Target, the effector-associated constant component EACC1 from Streptomyces: MRVDVRVTAEADELRSLHNWLRADTDIRRSSSLTLQEQPPEPGQMGSLVDVIQLVTDNGWSAASFVVALAAWKRTRPQDPRIEIRRGDTVIVLTQCSDDEIDRVVRALETPAADAAPEA

Starting binder, a 75-residue minibinder: SDEEEDERLRREAAELDRRLDELERILRELDEEIERTGSEEAKRRFRVYFAEFIYYMRRYLAVVRELKRRARARQ

A model of the two together, with the target as the first chain:
């Protein structure tokens, strides 16, 4: 499974999150993480958009991943928004409430081949 | 009793929240030290406290989820 992670904050925040995720043993053992620079979209201002690409194997845990994201967000003074993209589905983690975490985990555990929940 | 179990879970959540607050402060200070100095000792300590933080975060979320489940079952 492949997901892209972005944060709506300064560029240094995404690099911080990348280092955080690499420190998580469960994530590191079950997935490959790459910090990638995305080219600007056509017609967009010349803003650089960095993403973390995460490629998982069958041993990966969505719960472990979302907990690591929530934990990182708790350490940030500006409480940045986290955007998770899986195919055409975009999931936003804002409050890190138990309800929001459960919804994000369930969305990531749903097989991607059966398409987005909004059809 | 249901009242005793709810009180136990709330006490556990409060203790975990205090521990998480302490750990996040420690991790922020270590992260700043690592950036400033590159200290290998600070990196090693960061990994230890990071593992504890993730462990307590998982427990905290499980306790809060159980409290919500029990509150819903009362309604």
């Amino acid at each position: 499974m492949r997901v892209d992670v972005r944060v709506t904050a300064e560029a240094d925040e995404l690099r911080s999150l990348h280092n955080w995720l690499r420190a998580d043993t469960d994530i590191r053992r079950s997935s490959s993480l790459t910090l990638q620079e995305q080219p600007p979209e056509p017609g967009q201002m010349g803003s650089l958009v960095d993403v973390i690409q995460l490629v998982t194997d069958n041993g990966w845990s969505a719960a472990s991943f979302v907990v690591a994201l929530a934990a990182w967000k708790r350490t940030r003074p500006q409480d940045p928004r986290i955007e998770i993209r899986r195919g055409d589905t975009v999931i936003v983690l804002t409050q890190c409430s138990d309800d929001e975490i459960d919804r994000v985990v369930r969305a990531l555990e749903t097989p991607a081949a059966d398409a987005a929940p909004e059809a | 009793s249901d009242e005793e179990e709810d009180e136990r879970l709330r006490r556990e959540a409060a203790e975990l929240d205090r521990r998480l607050d302490e750990l996040e402060r420690i991790l922020r200070e270590l992260d700043e030290e690592i950036e400033r100095t590159g200290s290998e000792e600070a990196k090693r300590r960061f990994r230890v406290y990071f593992a504890e933080f993730i462990y307590y975060m998982r427990r905290y979320l499980a306790v809060v989820r159980e409290l919500k489940r029990r509150a819903r079952a009362r309604q």

The site is mostly helical. The target offers a nonpolar surface at W20, V67, A70 and A71, basic side chains at R74 and R76, and an acidic patch at D98, D99 and D102. All structures and effects here are computed, by comparing predicted interfaces, and none is measured. Each mutant is built on and judged against the best design so far, called the reference.

The first mutant combines L20P, L27W and R65M. Binder L20 rests against target R74, L27 against target W20, and R65 pairs with target D102. Predicted classification: affinity-reducing. The model cannot place this binder reliably. Proline in a helix, added bulk and a lost charge are all plausible causes.

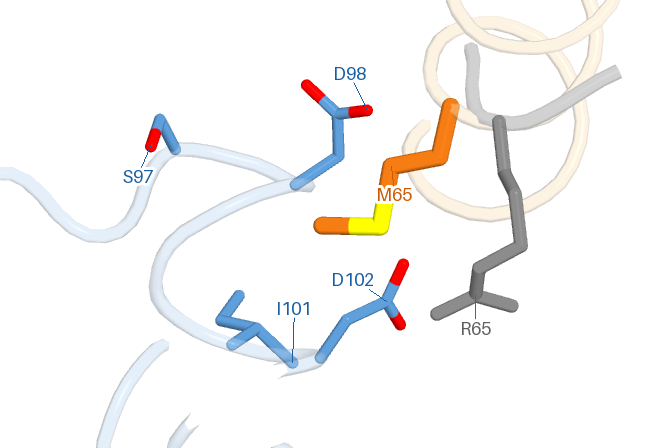
R65M, overlaid on the earlier pose, near target S97, D98, I101 and D102, with the old side chain gray, the new one orange and target residues blue. In every panel, a dashed line is a polar contact in that particular model; some don't hold up in repeat predictions, and the text doesn't count them.

M57L changes a methionine lying across target V67, A70 and A71. In this variant, the binder's predicted hold is weaker. No dependable pose emerges; perhaps the shorter, branched leucine covers that surface less well in this setting.

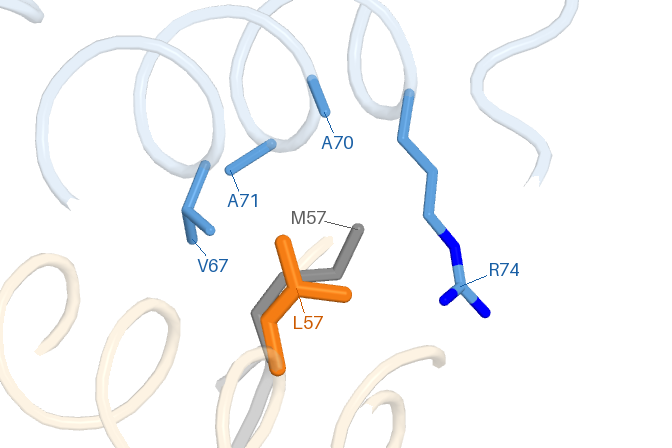
M57L beside target V67, A70, A71 and R74.

F50W enlarges a ring that contacts target W20, A23 and D24. Predicted affinity after F50W: greatly improved. Tryptophan keeps those contacts and adds a hydrogen bond to the backbone of target W20, which phenylalanine cannot make and which probably helps. Elsewhere, binder D31 gains a salt bridge to target R76, while binder R58 loses one to target D26. This becomes the reference.

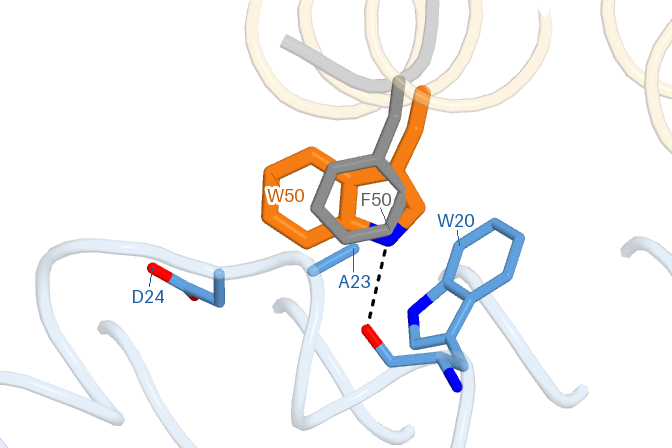
F50W beside target W20, A23 and D24.

K68R swaps a lysine that forms salt bridges with target D98 and D99. In the model, it seems strongly unfavorable to binding. Arginine keeps both bridges and shifts its close contact from D98 to D99, so the contacts offer no clear explanation.

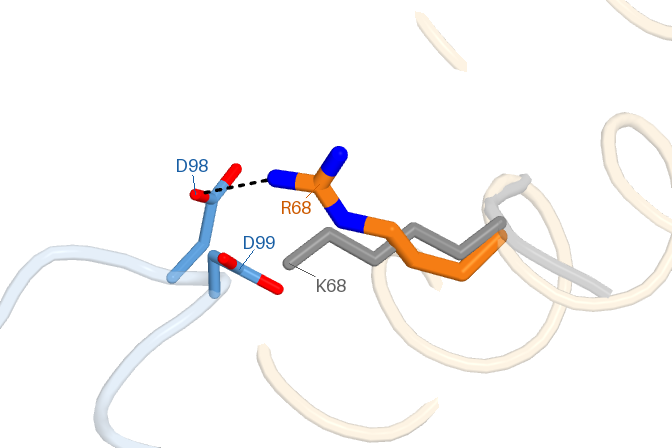
K68R near target D98 and D99, with the old binder overlaid on the new pose.

V64L lengthens a side chain that only grazes target D98. From what the model says, it likely diminishes binding a great deal. Leucine makes the same marginal contact, which leaves the drop unexplained.

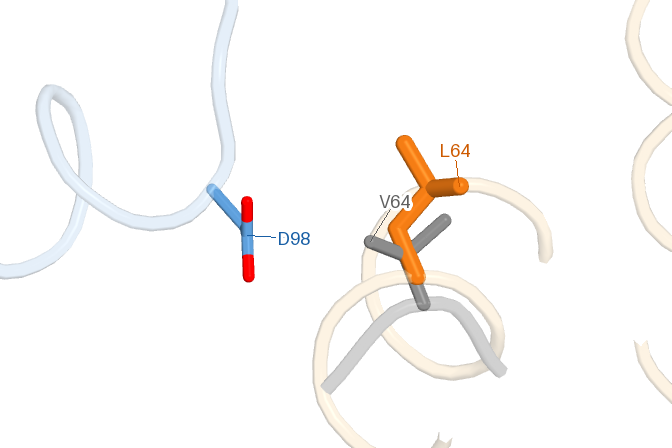
V64L beside target D98.

D21P replaces an aspartate paired with target R74. Bottom line: much poorer predicted binding. Proline finds no stable partner, and binder D17 loses its backbone hydrogen bond to R74 while L20 loses contact with it. A distortion of the first helix could account for this spreading damage.

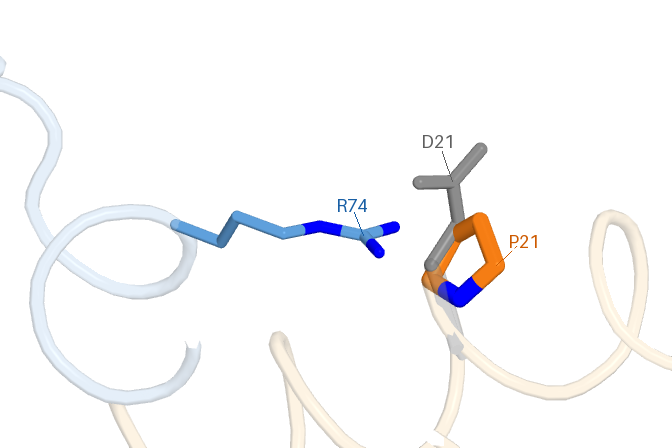
D21P beside target R74.

Next come D17Q, L20E and W50V together. Binder D17 and L20 both engage target R74, and W50 sits against target W20, A23 and D24. Predicted classification: strongly affinity-reducing. The binder has no trustworthy placement. Two parts of the interface change at once, so the blame cannot be assigned.

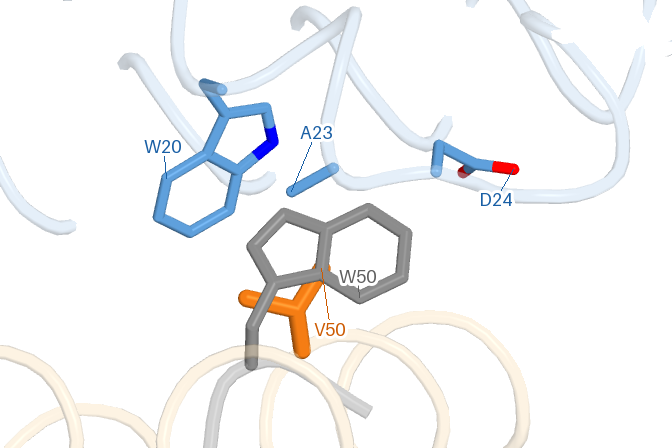
W50V beside target W20, A23 and D24.

D21W puts a large ring in place of the aspartate that bridges to target R74. The modelled hold on the target is far weaker. The pose is uncertain, but tryptophan plausibly crowds a spot suited to a small polar group.

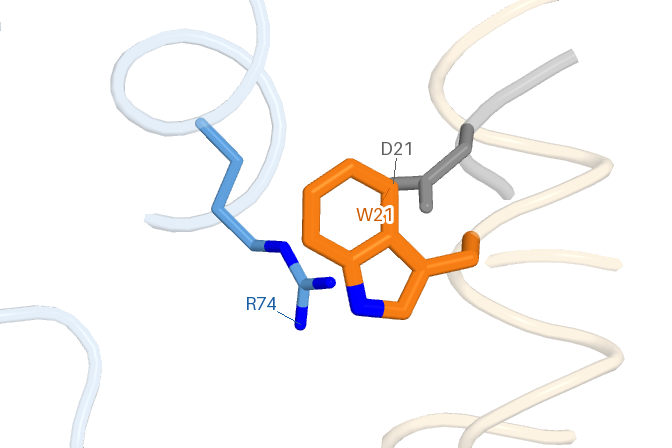
D21W beside target R74.

F46Q changes a phenylalanine that leans on target W20. Predicted affinity afterward: sharply reduced. Glutamine hardly reaches W20, and new contacts from binder W50 and I54 to target A68 do not compensate. The target's indole probably needs a nonpolar partner here.

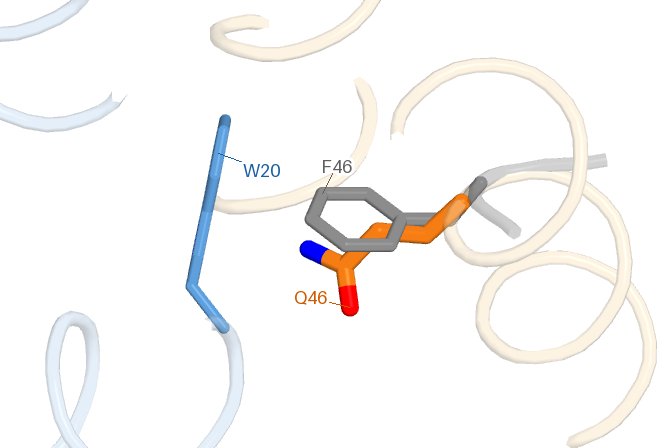
F46Q beside target W20.

R65E reverses the charge of the residue paired with target D102. Placed in the reference, it appears highly unfavorable to predicted binding. The model settles on no reliable arrangement, consistent with repulsion between glutamate and the acidic patch.

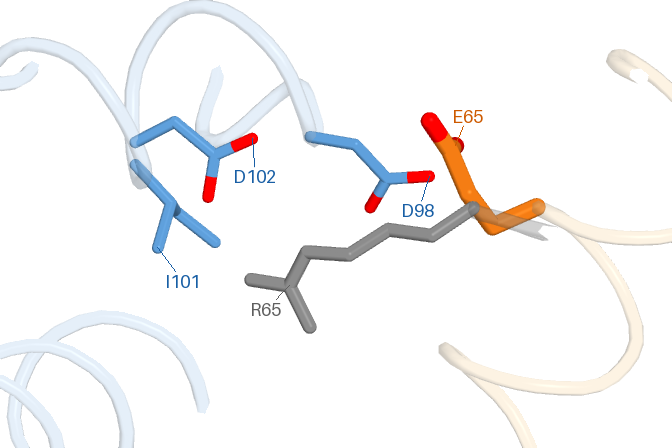
R65E near target D98, I101 and D102.

M57F and K68R are now tried as a pair. In the reference, binder M57 touches target A70 and A71, and K68 bridges to target D98 and D99. The model suggests the pair likely enhances binding. F57 spans target V67, A70, A71 and R74, and R68 keeps both bridges, though binder D31 loses its link to target R76. Since K68R alone did badly, the ring's broader coverage is the likely help, but M57F is never tested alone. Both are carried forward.

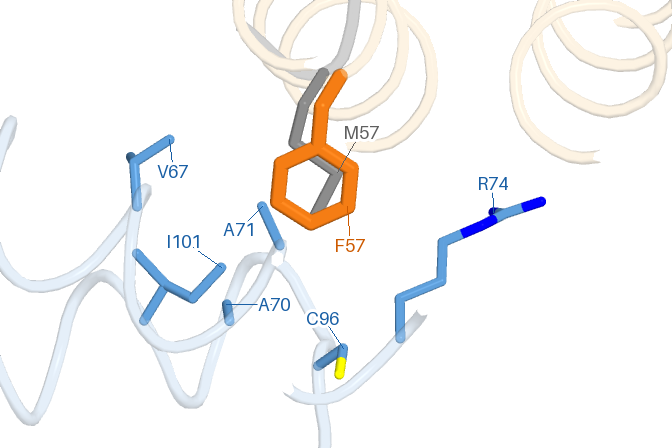
M57F among target V67, A70, A71, R74, C96 and I101.

D31E extends an aspartate that currently has no consistent target partner. Bottom line: improved binding in the prediction. Glutamate forms a salt bridge with target R76 and a hydrogen bond with target S16, so one extra methylene apparently supplies the needed reach. E31 joins the reference.

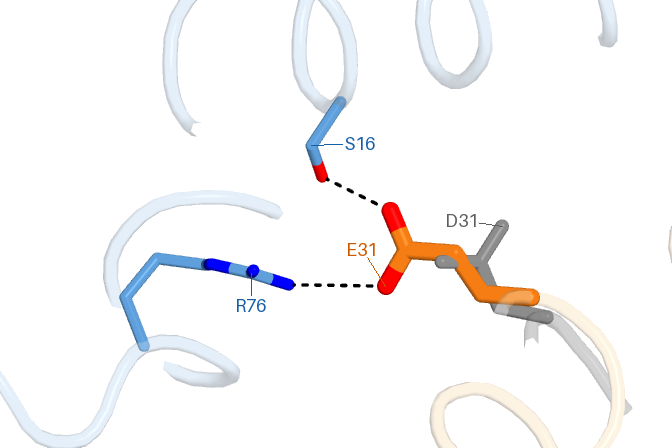
D31E beside target S16 and R76.

The next mutant carries D17S, E31Q and W50F. Binder D17 bridges to target R74, E31 to target R76, and W50 bonds to the backbone of target W20. Predicted classification: strongly affinity-reducing. S17 and Q31 retain hydrogen bonds but give up the salt bridges, and F50 keeps the packing without the backbone bond. Each loss may contribute, and undoing F50W is an obvious suspect.

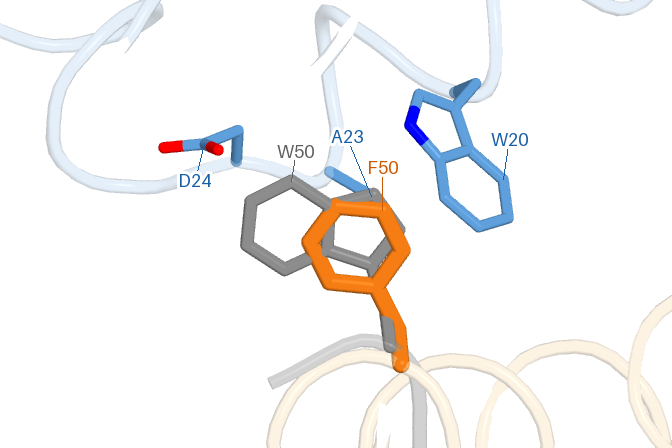
W50F beside target W20, A23 and D24.

D17Q, F46T and R65H alter binder residues that meet, respectively, target R74, target W20, and target D98 and D102. This variant's computed hold is much weaker. No credible pose remains. It gives up two charges and an aromatic ring, and their effects cannot be separated.

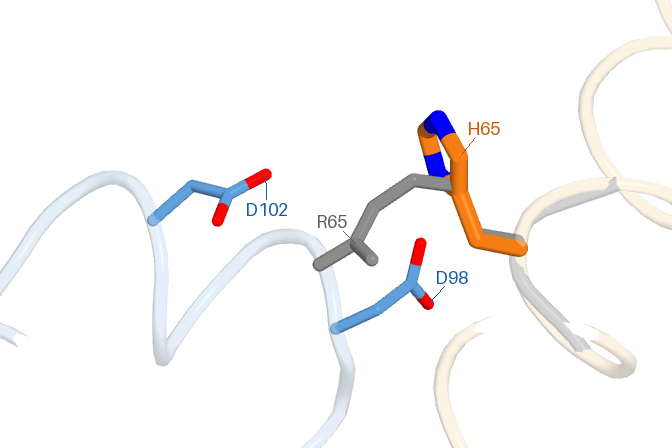
R65H near target D98 and D102, with the variant overlaid on the earlier pose.

D21T, F57L and V64L also arrive together. Binder D21 pairs with target R74, F57 covers target V67, A70, A71 and R74, and V64 just brushes target D98. Predicted affinity after all three: improved. T21 hydrogen-bonds to R74, L57 touches only A71, and L64 now sits against D98. Binder E31 gains contact with target W20, while W50 loses its bond to that residue's backbone. Leucine at 57 and at 64 each did poorly earlier, so context seems to matter, and no single replacement can take the credit. All three enter the reference.

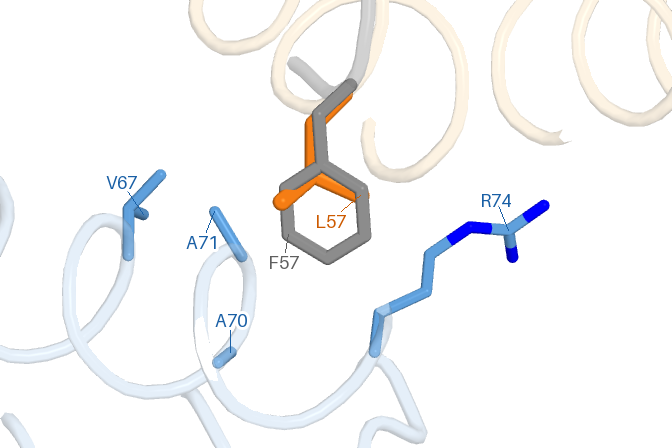
F57L beside target V67, A70, A71 and R74.

D17L replaces an aspartate that holds target R74 through a salt bridge and a backbone hydrogen bond. The replacement seems very unfavorable to modelled binding. The pose becomes unreliable, presumably because leucine's side chain offers arginine no polar partner.

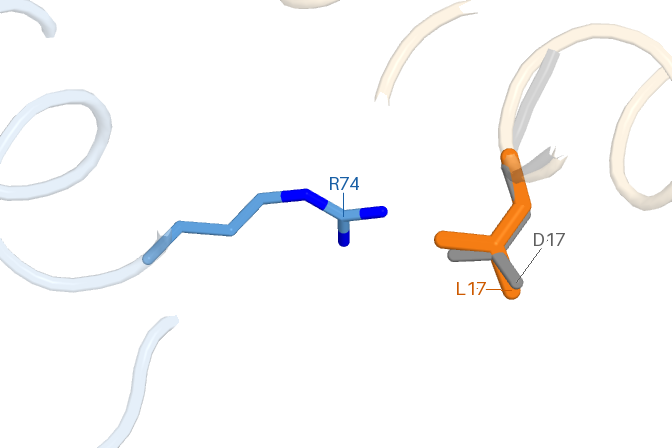
D17L near target R74, with the variant overlaid on the earlier pose.

L20F enlarges the leucine lying against target R74. According to the model, it likely diminishes binding. The ring still touches R74, but binder D17 and T21 each lose a hydrogen bond to it, suggesting that the bulk disturbs their alignment.

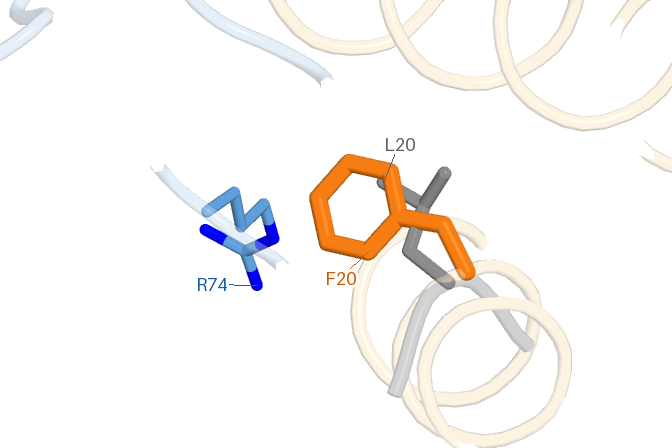
L20F beside target R74.

F46Y adds a hydroxyl to the ring that contacts target W20 and A23. Bottom line: far poorer predicted binding. With no dependable pose the cause is uncertain, though poor tolerance of polar groups here would also fit F46Q.

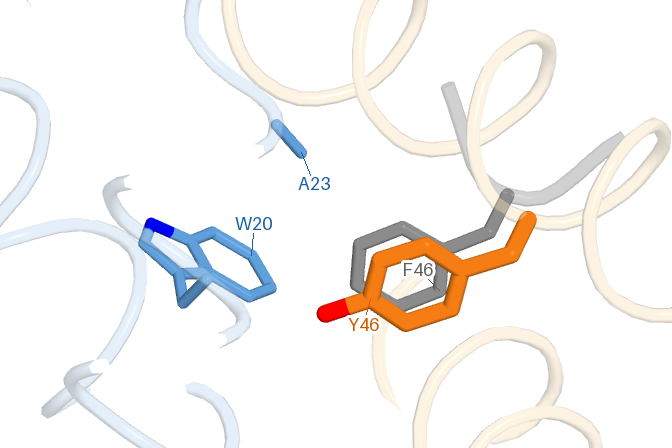
F46Y beside target W20 and A23.

E24H replaces a glutamate that lies against target R74 and T75 and forms a salt bridge with R74. Predicted classification: strongly affinity-reducing. Histidine keeps only the T75 contact, and binder D17 and T21 lose hydrogen bonds to R74. The glutamate may position that arginine for its neighbors.

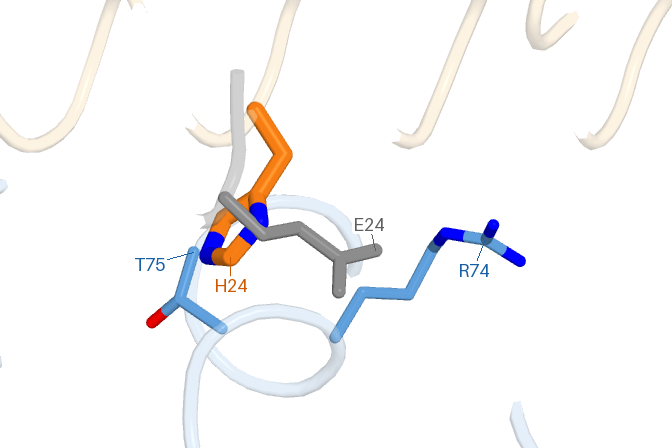
E24H beside target R74 and T75.

The best design overall carries D21T, D31E, F50W, M57L, V64L and K68R. It has a confidently modelled interface and is predicted to bind far better than the start.

Final sequence: SDEEEDERLRREAAELDRRLTELERILRELEEEIERTGSEEAKRRFRVYWAEFIYYLRRYLAVLRELRRRARARQ

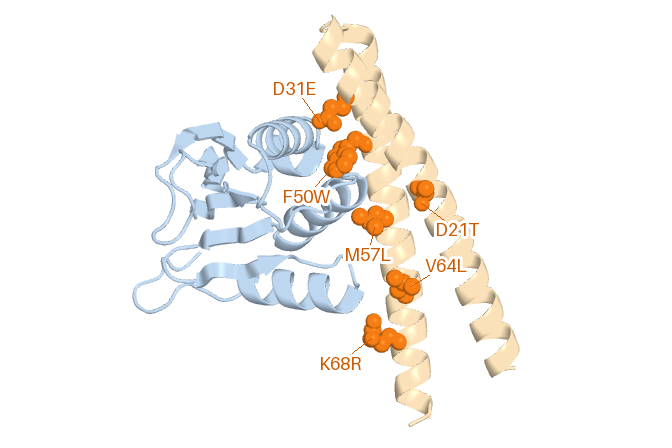
The final complex, with the target pale blue, the binder pale orange and side chains that differ from the start as orange spheres.

So what does this target want? Around target R74, the predictions favor acidic residues at binder positions 17 and 24, leucine at 20, and a small polar side chain at 21. Around target W20, they favor phenylalanine at 46 and tryptophan at 50, with L27 alongside and a glutamate at 31 long enough to reach target S16 and R76. The middle of the interface, near target V67, A71 and I101, is covered by nonpolar binder residues F53, I54, L57 and L61. The acidic patch is best met with positive charge, from arginine at 65 and a basic residue at 68.

The predictions argue against proline in the first helix, large rings at 20 or 21, polar groups at 46, removing the acids at 17 or 24, and negative charge at 65. The choices at 57, 64 and 68 appear to depend on the rest of the design, so judge them in combination.